A histidine, set in a helix directly after an aspartate, is the landmark of this site on the DUF4258 domain-containing protein of Ureaplasma diversum. Nearby lie hydrophobic strands and largely polar loops. The binder is a nanobody of 113 residues, and both chains are numbered sequentially, without an antibody numbering scheme. All structures and outcomes described here are computed, and none has been confirmed by experiment.

Target sequence: MSYYGIIKYKLTDHAISRLKQREPKFKDMSNIMISAHINQRLNNIRPAYTDTNGYLVYIDPYNHGYSFLINQDNIVITYTKRSINKGDFYAKRRW

Starting nanobody: QVQLQESGGGLVQAGGSLRLSCAASGNDFKYFSMGWYRQAPGKEREFVAAITSRGRTNYADSVKGRFTISRDNAKNTVYLQMNSLKPEDTAVYYCASNPGEYWGQGTQVTVSS

Predicted starting complex, target first:
Amino acid sequence: MSYYGIIKYKLTDHAISRLKQREPKFKDMSNIMISAHINQRLNNIRPAYTDTNGYLVYIDPYNHGYSFLINQDNIVITYTKRSINKGDFYAKRRW
Amino acid sequence: QVQLQESGGGLVQAGGSLRLSCAASGNDFKYFSMGWYRQAPGKEREFVAAITSRGRTNYADSVKGRFTISRDNAKNTVYLQMNSLKPEDTAVYYCASNPGEYWGQGTQVTVSS
């Protein structure tokens, strides 16, 4: 049995960079290890909502102040602070 | 992490055309929505045009029918074709990404009457 055989979500380089900025423990991990860890966080939760840009928003169960933005193809686009007042950058664009 | 660089601005007569380019660094361009904003002196920055990763476009009402946004994922570049330019189009034009909120430094467009 391979612990790396259950990878549903693919991380962009941008998302990995944001993860390293927010959780210093990721700075010393390979991208494969980061991917496996984040997939473990995501495989047991459902998206909280879809934002105005069409991204599925998953609240990080390990850090409720942050969310993963994931597109319809299961690509983790970014990891961003969860703020009701902040999300307007996406809302101001007609995407 | 991602750097955006605009080019193609300049001075043009009313009724003329310009094409702006925005080159992006990095491997994630194809996953991002890209957009153009502009800011005239003394005014708030305003939305001009956007294109999603899948190619859907949106425009501000003031530019519909005159401006066309497009992208070339192989070149990591987004374009703004500006036709039938008016003096009120004079502004610094900024390229921006969504998500990530990366911004370029801007390129000046000046439309003389």
């Amino acid at each position: 049995m391979s612990y790396y055989g259950i990878i549903k979500y693919k991380l962009t380089d941008h998302a990995i960079s944001r993860l390293k900025q927010r959780e210093p423990k990721f700075k010393d991990m390979s991208n494969i290890m980061i991917s496996a860890h984040i997939n473990q966080r995501l495989n047991n939760i459902r998206p909280a909502y879809t934002d105005t840009n069409g991204y599925l928003v998953y609240i990080d169960p390990y850090n409720h102040g942050y969310s993963f933005l994931i597109n319809q193809d299961n690509i983790v686009i970014t990891y961003t602070k969860r703020s009701i007042n902040k999300g307007d950058f996406y809302a101001k664009r007609r995407w | 992490q991602v750097q955006l660089q605009e080019s193609g601005g300049g001075l043009v007569q009313a009724g003329g055309s310009l094409r702006l380019s925005c080159a992006a660094s990095g491997n994630d361009f194809k996953y991002f929505s890209m957009g153009w904003y502009r800011q005239a002196p003394g005014k708030e920055r305003e939305f001009v045009a956007a294109i999603t990763s899948r190619g859907r476009t949106n425009y501000a009402d003031s530019v519909k029918g005159r401006f066309t946004i497009s992208r070339d994922n192989a070149k990591n570049t987004v374009y703004l074709q500006m036709n039938s330019l008016k003096p009120e189009d004079t502004a610094v034009y900024y390229c921006a990404s969504n998500p990530g909120e990366y911004w370029g430094q801007g390129t000046q467009v000046t439309v003389s009457s």

Initially, the nanobody's CDR1 lies against target Thr12, Asp13, His14, Ile75 and Ile77, its CDR2 forms a salt bridge with target Asp73, and its CDR3 reaches target His14, Arg18, Tyr55 and Phe89. Mutations are always in the nanobody. Each design is built on, and compared with, the best so far, called the reference.

The first design, p.Ser33Leu in CDR1, leaves predicted binding essentially unchanged. The serine only grazes target Tyr55, whereas leucine rests against target Asn53. A hydrocarbon beside a polar amide apparently offers little, and the starting sequence remains the reference.

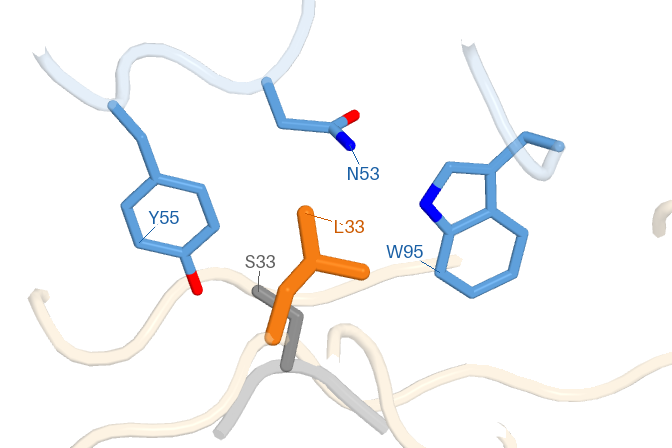
The p.Ser33Leu mutation beside target Asn53, Tyr55 and Trp95, with the old side chain gray, the new one orange and target residues blue. Here and below, any dashes link polar atoms that lie close in one sampled model; the text follows the consensus of the predictions, so the two can differ.

Combining p.Asp28Asn with p.Ser33Pro in CDR1 puts the design far behind in the prediction, and no reliable complex emerges. In the reference, binder Asp28 lies against target Thr12 and Asp13 and hydrogen-bonds to the backbone of Asp13 and His14. Asparagine removes its charge, while proline constrains the loop and lacks a backbone NH. Either could be responsible.

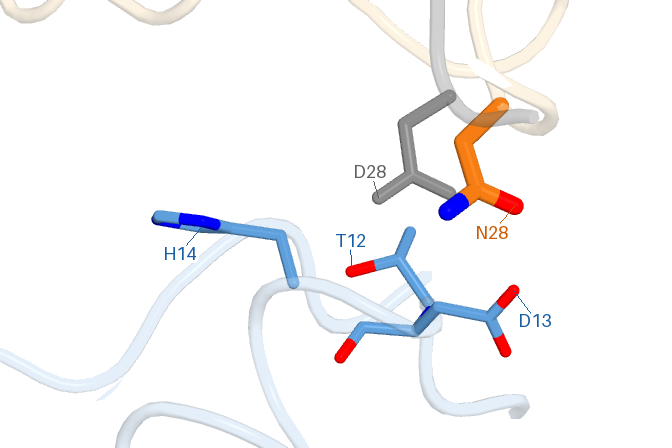
The p.Asp28Asn mutation with target Thr12, Asp13 and His14.

With p.Ser33Thr, predicted binding is improved. Where serine made only a glancing contact, threonine packs against target Asn53 and Tyr55, hydrogen-bonds to the Asn53 backbone and forms a main-chain hydrogen bond with Tyr55. Its hydroxyl and methyl group plausibly suit a spot that is both polar and aromatic. The nanobody also shifts: its Asn98 leaves target Phe89 and bonds to Tyr55, and its Pro99 leaves target Thr78. This design becomes the reference.

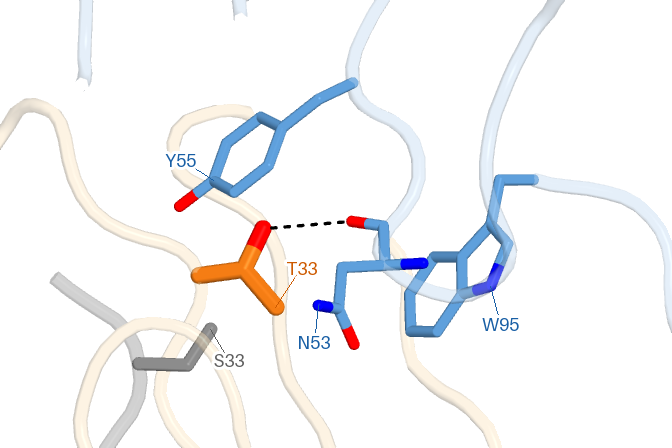
The p.Ser33Thr mutation with target Asn53, Tyr55 and Trp95.

The CDR3 pair p.Pro99Leu and p.Tyr102Phe finishes level with the reference. Leucine touches target Asn53 as proline did, and phenylalanine keeps the ring contact with target His14 but loses the hydrogen bond. The pose moves, bringing binder Glu101 against target Thr78. The mutations may be individually neutral or may cancel, and neither is retained.

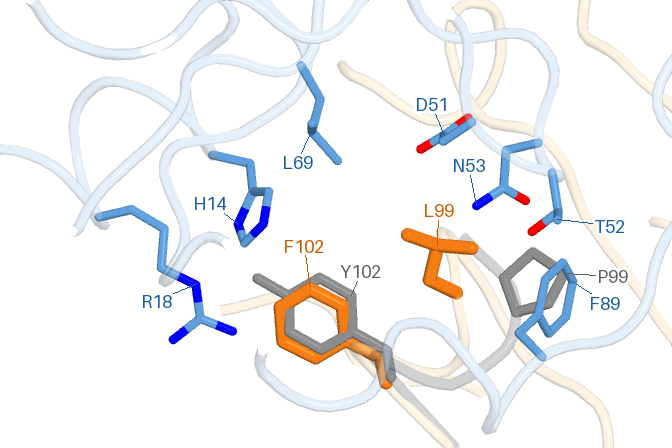
The p.Pro99Leu and p.Tyr102Phe mutations near target His14, Asn53 and Leu69, with the old binder superposed on the new pose.

The design carrying p.Asp28Glu comes out ahead in the prediction and becomes the reference. Glutamate makes the same contacts as aspartate, packing on target Thr12 and Asp13 and bonding to the backbone of Asp13 and His14, still close to the negative charge of Asp13. The contacts therefore do not explain the gain, although the extra methylene might let the carboxylate meet the backbone with less strain.

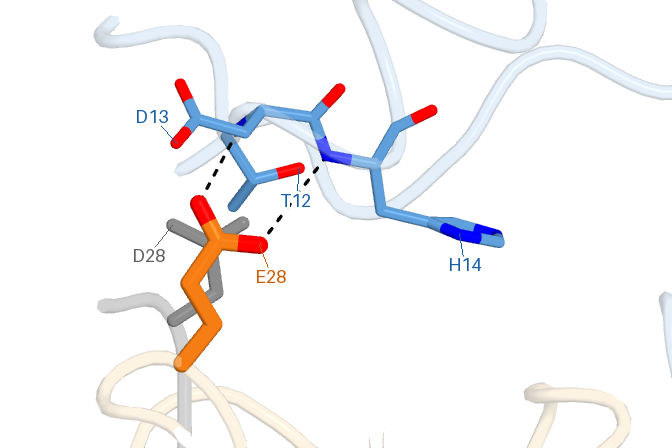
The p.Asp28Glu mutation with target Thr12, Asp13 and His14.

Together, p.Tyr31Val in CDR1 and p.Arg54Asn in CDR2 are inferior by the score. Valine preserves the tyrosine's main-chain bond to target Asn71 and its packing on Ile75, and also touches Ile77. Asparagine merely brushes target Gln72, giving up the arginine's packing and backbone bond there and its salt bridge with Asp73. The lost charge pair is a likely cost, but its effect is not isolated.

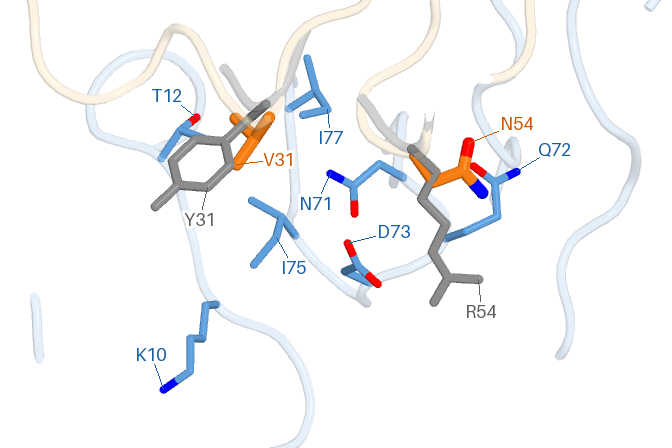
The p.Tyr31Val and p.Arg54Asn mutations with target Asn71, Gln72, Asp73, Ile75 and Ile77.

Predicted binding is sharply reduced by p.Thr33Arg, which yields no dependable pose. Threonine sits closely against target Asn53 and Tyr55, and a long, charged side chain probably cannot reproduce that compact, hydrogen-bonded fit.

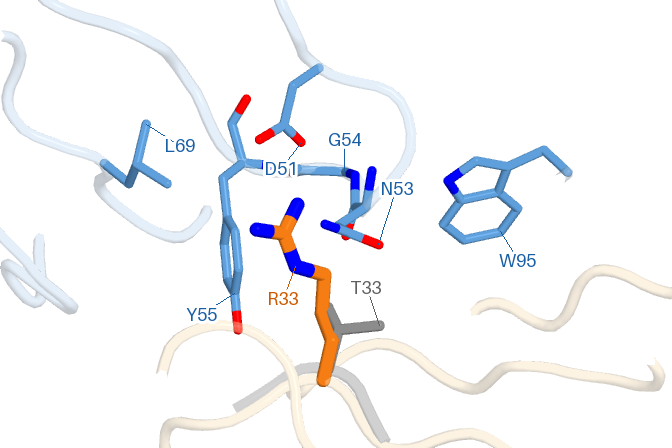
The p.Thr33Arg variant superposed on the earlier design's pose, near target Asp51, Asn53, Tyr55 and Trp95.

The design with p.Ser53Arg and p.Asn58Arg, both in CDR2, is superior by the score. Binder Ser53 hardly reached target Asn71 and Asp73, whereas Arg53 forms a salt bridge with Asp73, joining binder Arg54 at that acid. At position 58, asparagine's contact with target Trp95 gives way to arginine packing on target Thr52 and bonding to its backbone. Both fit arginine's long reach and capacity to donate hydrogen bonds, but the pose also shifts and the credit cannot be divided. Both mutations enter the reference.

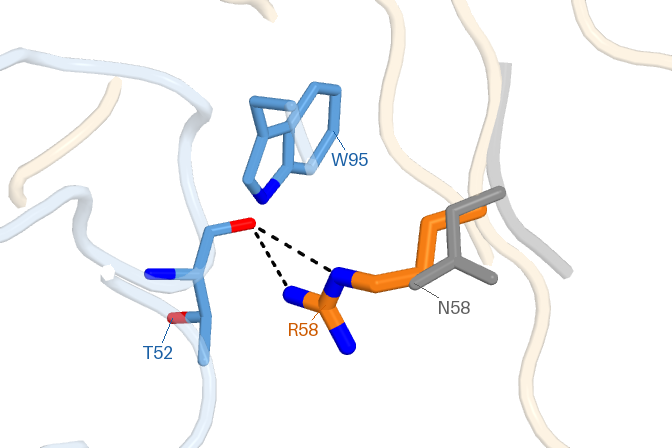
The p.Asn58Arg mutation with target Thr52 and Trp95.

In CDR1, p.Phe32Leu falls behind in the prediction. Leucine still packs on target Ile77, as phenylalanine did, but the pose shifts. The broader aromatic ring may cover this hydrophobic strand better, though the contacts alone do not establish that.

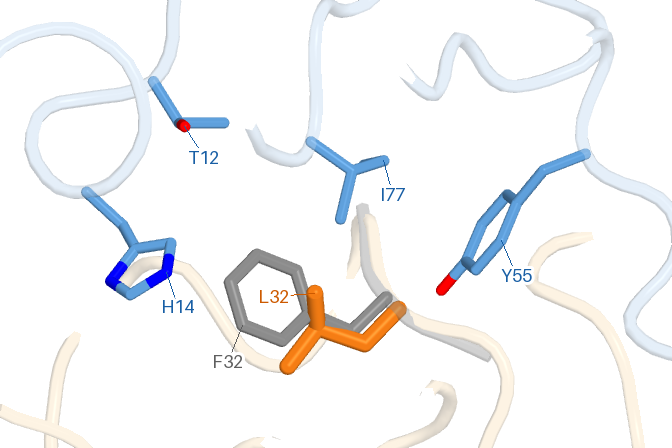
The p.Phe32Leu mutation with target Thr12, His14, Tyr55 and Ile77.

When p.Arg54Asn accompanies p.Arg58Leu, predicted binding is greatly reduced. Binder Asn54 only skims target Asp73, losing the salt bridge and the packing on Gln72. Binder Leu58 cannot hydrogen-bond through its side chain and leaves target Thr52 for Arg93 and Trp95. Both designs containing Asn54 thus lose ground, which suggests a role for the arginine, although each carries another mutation.

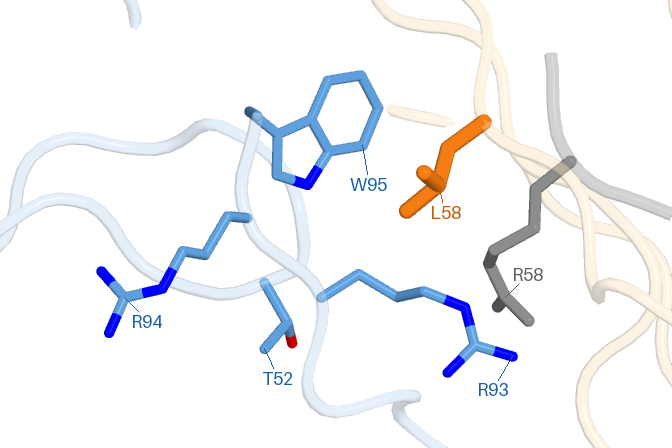
The p.Arg58Leu mutation with target Thr52, Arg93, Arg94 and Trp95.

The p.Glu28Tyr design is far inferior by the score and has no convincing docked arrangement. A bulky, neutral ring presumably cannot replace the carboxylate that accepts hydrogen bonds from the backbone of target Asp13 and His14.

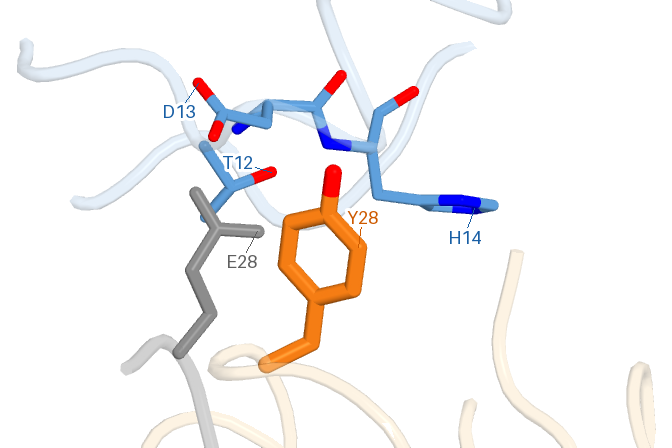
The p.Glu28Tyr mutation with target Thr12, Asp13 and His14.

With p.Tyr102Asp in CDR3, predicted binding is reduced. Tyrosine both packs on and hydrogen-bonds to target His14, while the short aspartate makes no lasting contact. The rest of the loop adjusts: binder Glu101 bonds to His14, Pro99 meets target Asn53, and Asn98 trades its Asn53 contacts and main-chain bond to Tyr55 for a different bond to Tyr55. Since phenylalanine was tolerated in an earlier pair, the ring may matter more than the hydroxyl.

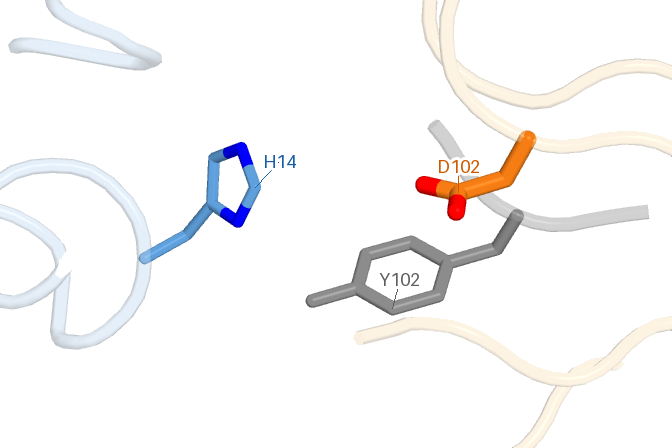
The p.Tyr102Asp mutation with target His14.

The combination of p.Thr33Ile in CDR1 and p.Glu101Gln in CDR3 comes out far behind in the prediction, without a trustworthy pose. Isoleucine keeps threonine's branching but lacks the hydroxyl that can bond to the backbone of target Asn53. Glutamine neutralizes a glutamate that lies against target His14 and forms a salt bridge with Arg18. Either loss could account for the result.

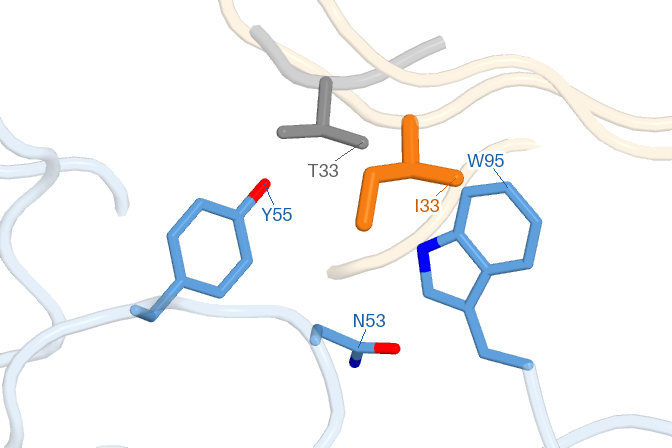
The p.Thr33Ile mutation with target Asn53, Tyr55 and Trp95.

A design pairing p.Glu28Asp in CDR1 with p.Thr52Ser in CDR2 is inferior by the score. Aspartate retains the contacts with target Thr12, Asp13 and His14, serine still touches target Trp95, and binder Tyr31 gains a contact with Thr12. The contacts offer no explanation. The result agrees with the earlier preference for glutamate, although the methyl group lost at binder position 52 may contribute.

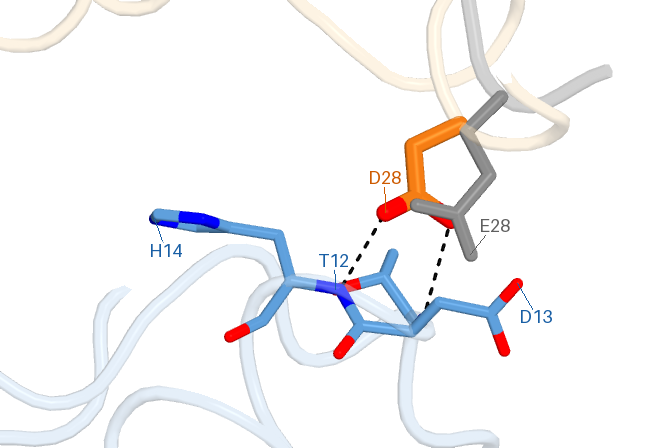
The p.Glu28Asp mutation with target Thr12, Asp13 and His14.

On its own, p.Pro99Leu reduces predicted binding. Proline packs on target Leu69 in this reference, whereas leucine lies against the polar target residues Thr52 and Asn53 and makes a main-chain bond to the latter. Binder Asn98 loses its hold on Asn53 and engages Tyr55 differently, while Glu101 gains a bond to target His14. Proline may support this particular CDR3 arrangement. The same mutation, paired with p.Tyr102Phe, showed no net cost in an earlier reference, so its effect seems to depend on context.

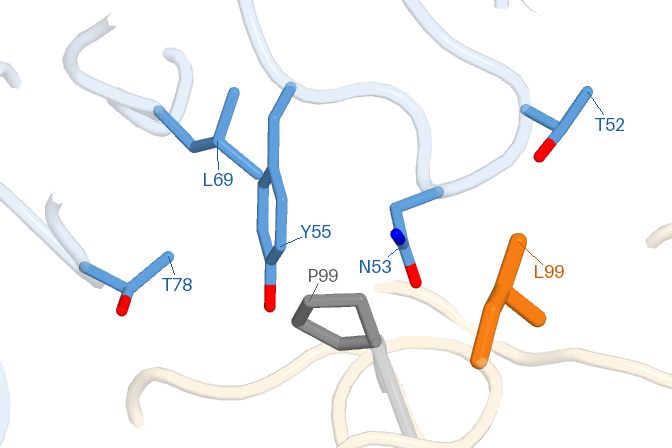
The p.Pro99Leu mutation with target Thr52, Asn53, Tyr55, Leu69 and Thr78.

The p.Glu28Ser design trails far behind in the prediction. Serine scarcely reaches target Thr12 and Asp13, and the backbone hydrogen bonds disappear. Binder Tyr31 also loses target Lys10, although Glu101 gains a bond to His14. Removing the like charge beside target Asp13 apparently does not make up for losing the carboxylate's bonds.

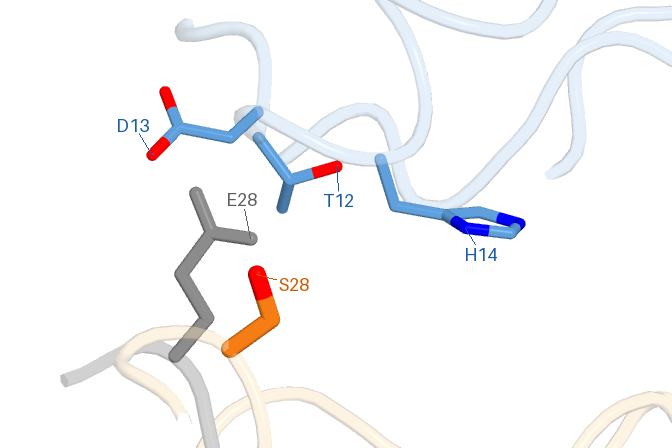
The p.Glu28Ser mutation with target Thr12, Asp13 and His14.

For p.Phe32Leu in CDR1 with p.Asn98Tyr in CDR3, predicted binding is greatly reduced and the complex cannot be modelled with confidence. The mutations replace the ring on target Ile77 and an asparagine that hydrogen-bonds to target Asn53 and, through its main chain, to Tyr55. Leucine alone costs less, so the large tyrosine probably adds to the damage, perhaps by crowding that polar contact.

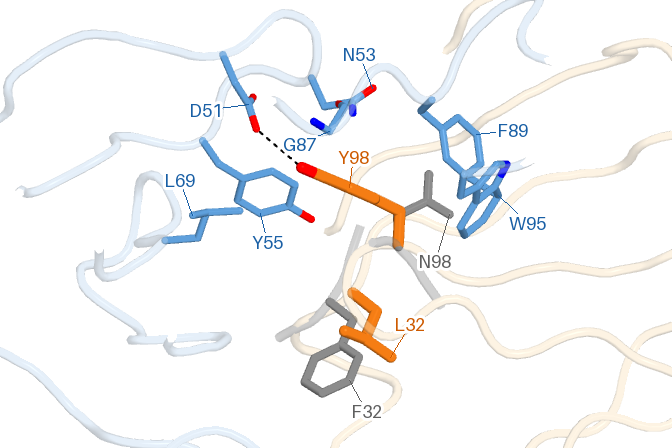
The p.Asn98Tyr and p.Phe32Leu mutations, with target Asn53, Tyr55, Leu69 and Phe89 among the residues drawn.

Introducing p.Thr33Leu in CDR1 and p.Arg53His in CDR2 gives a design that is far inferior by the score. Leucine keeps the main-chain bond to target Tyr55 and packs on Asn53 and Trp95, but loses the bond to the Asn53 backbone. Histidine packs on target Asn71 and Asp73, replacing the salt bridge with a hydrogen bond. Binder Asn98 leaves target Asn53 and joins binder Tyr37 on target Phe89, while Pro99 reaches Ile77. The added packing seems a poor exchange for the polar contacts, though neither mutation can be singled out.

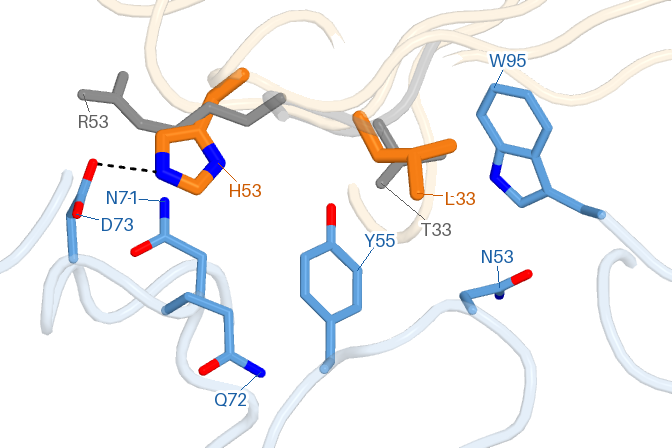
The p.Thr33Leu and p.Arg53His mutations with target Asn53, Tyr55, Asn71, Asp73 and Trp95.

Predicted binding is about unchanged by p.Arg56Met in CDR2, and the mutation is not kept. Arginine only brushes target Trp95 and methionine only brushes Gln72, while binder Tyr31 picks up target Thr12. Position 56 appears too peripheral for its charge to matter much.

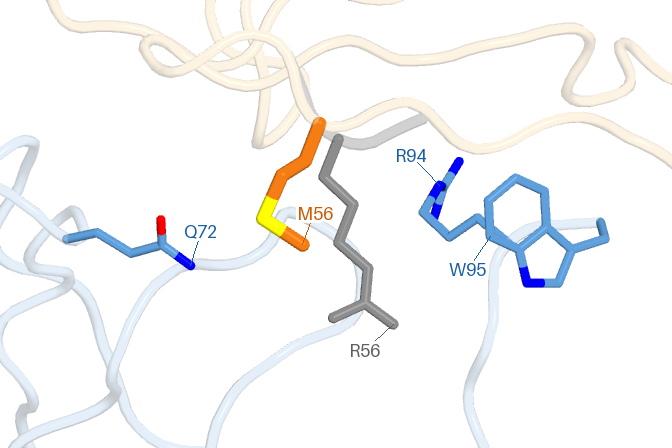
The p.Arg56Met mutation with target Gln72, Arg94 and Trp95.

The best design overall carries p.Asp28Glu, p.Ser33Thr, p.Ser53Arg and p.Asn58Arg. It comes out far ahead of the starting nanobody in the prediction, with an interface modelled at moderate confidence.

Final nanobody: QVQLQESGGGLVQAGGSLRLSCAASGNEFKYFTMGWYRQAPGKEREFVAAITRRGRTRYADSVKGRFTISRDNAKNTVYLQMNSLKPEDTAVYYCASNPGEYWGQGTQVTVSS

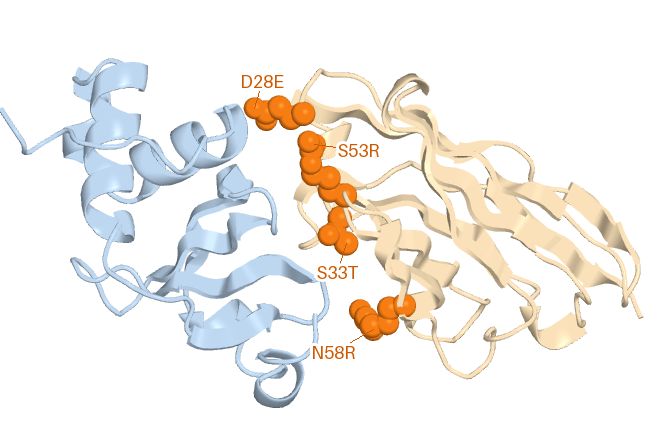
The whole final complex, with the target pale blue, the binder pale orange and side chains that differ from the start as orange spheres.

Against this target, the predictions favor a carboxylate at binder position 28, preferably glutamate, bonded to the backbone of target Asp13 and His14 despite the neighboring negative charge. They favor threonine at binder position 33 against target Asn53 and Tyr55, phenylalanine at 32 on target Ile77, an aromatic ring at 102 on target His14 and, in the final arrangement, proline at 99 on target Leu69. With less certainty, because these positions change only in pairs, they support binder Arg53 and Arg54 at target Asp73, binder Arg58 at the backbone of target Thr52, binder Asn98 at target Asn53 and binder Glu101 at target Arg18. They argue against neutral residues at binder position 28, large side chains at 33, shrinking the rings at 32 and 102, and exchanging hydrogen bonds or salt bridges for hydrophobic contact with the target's polar loops.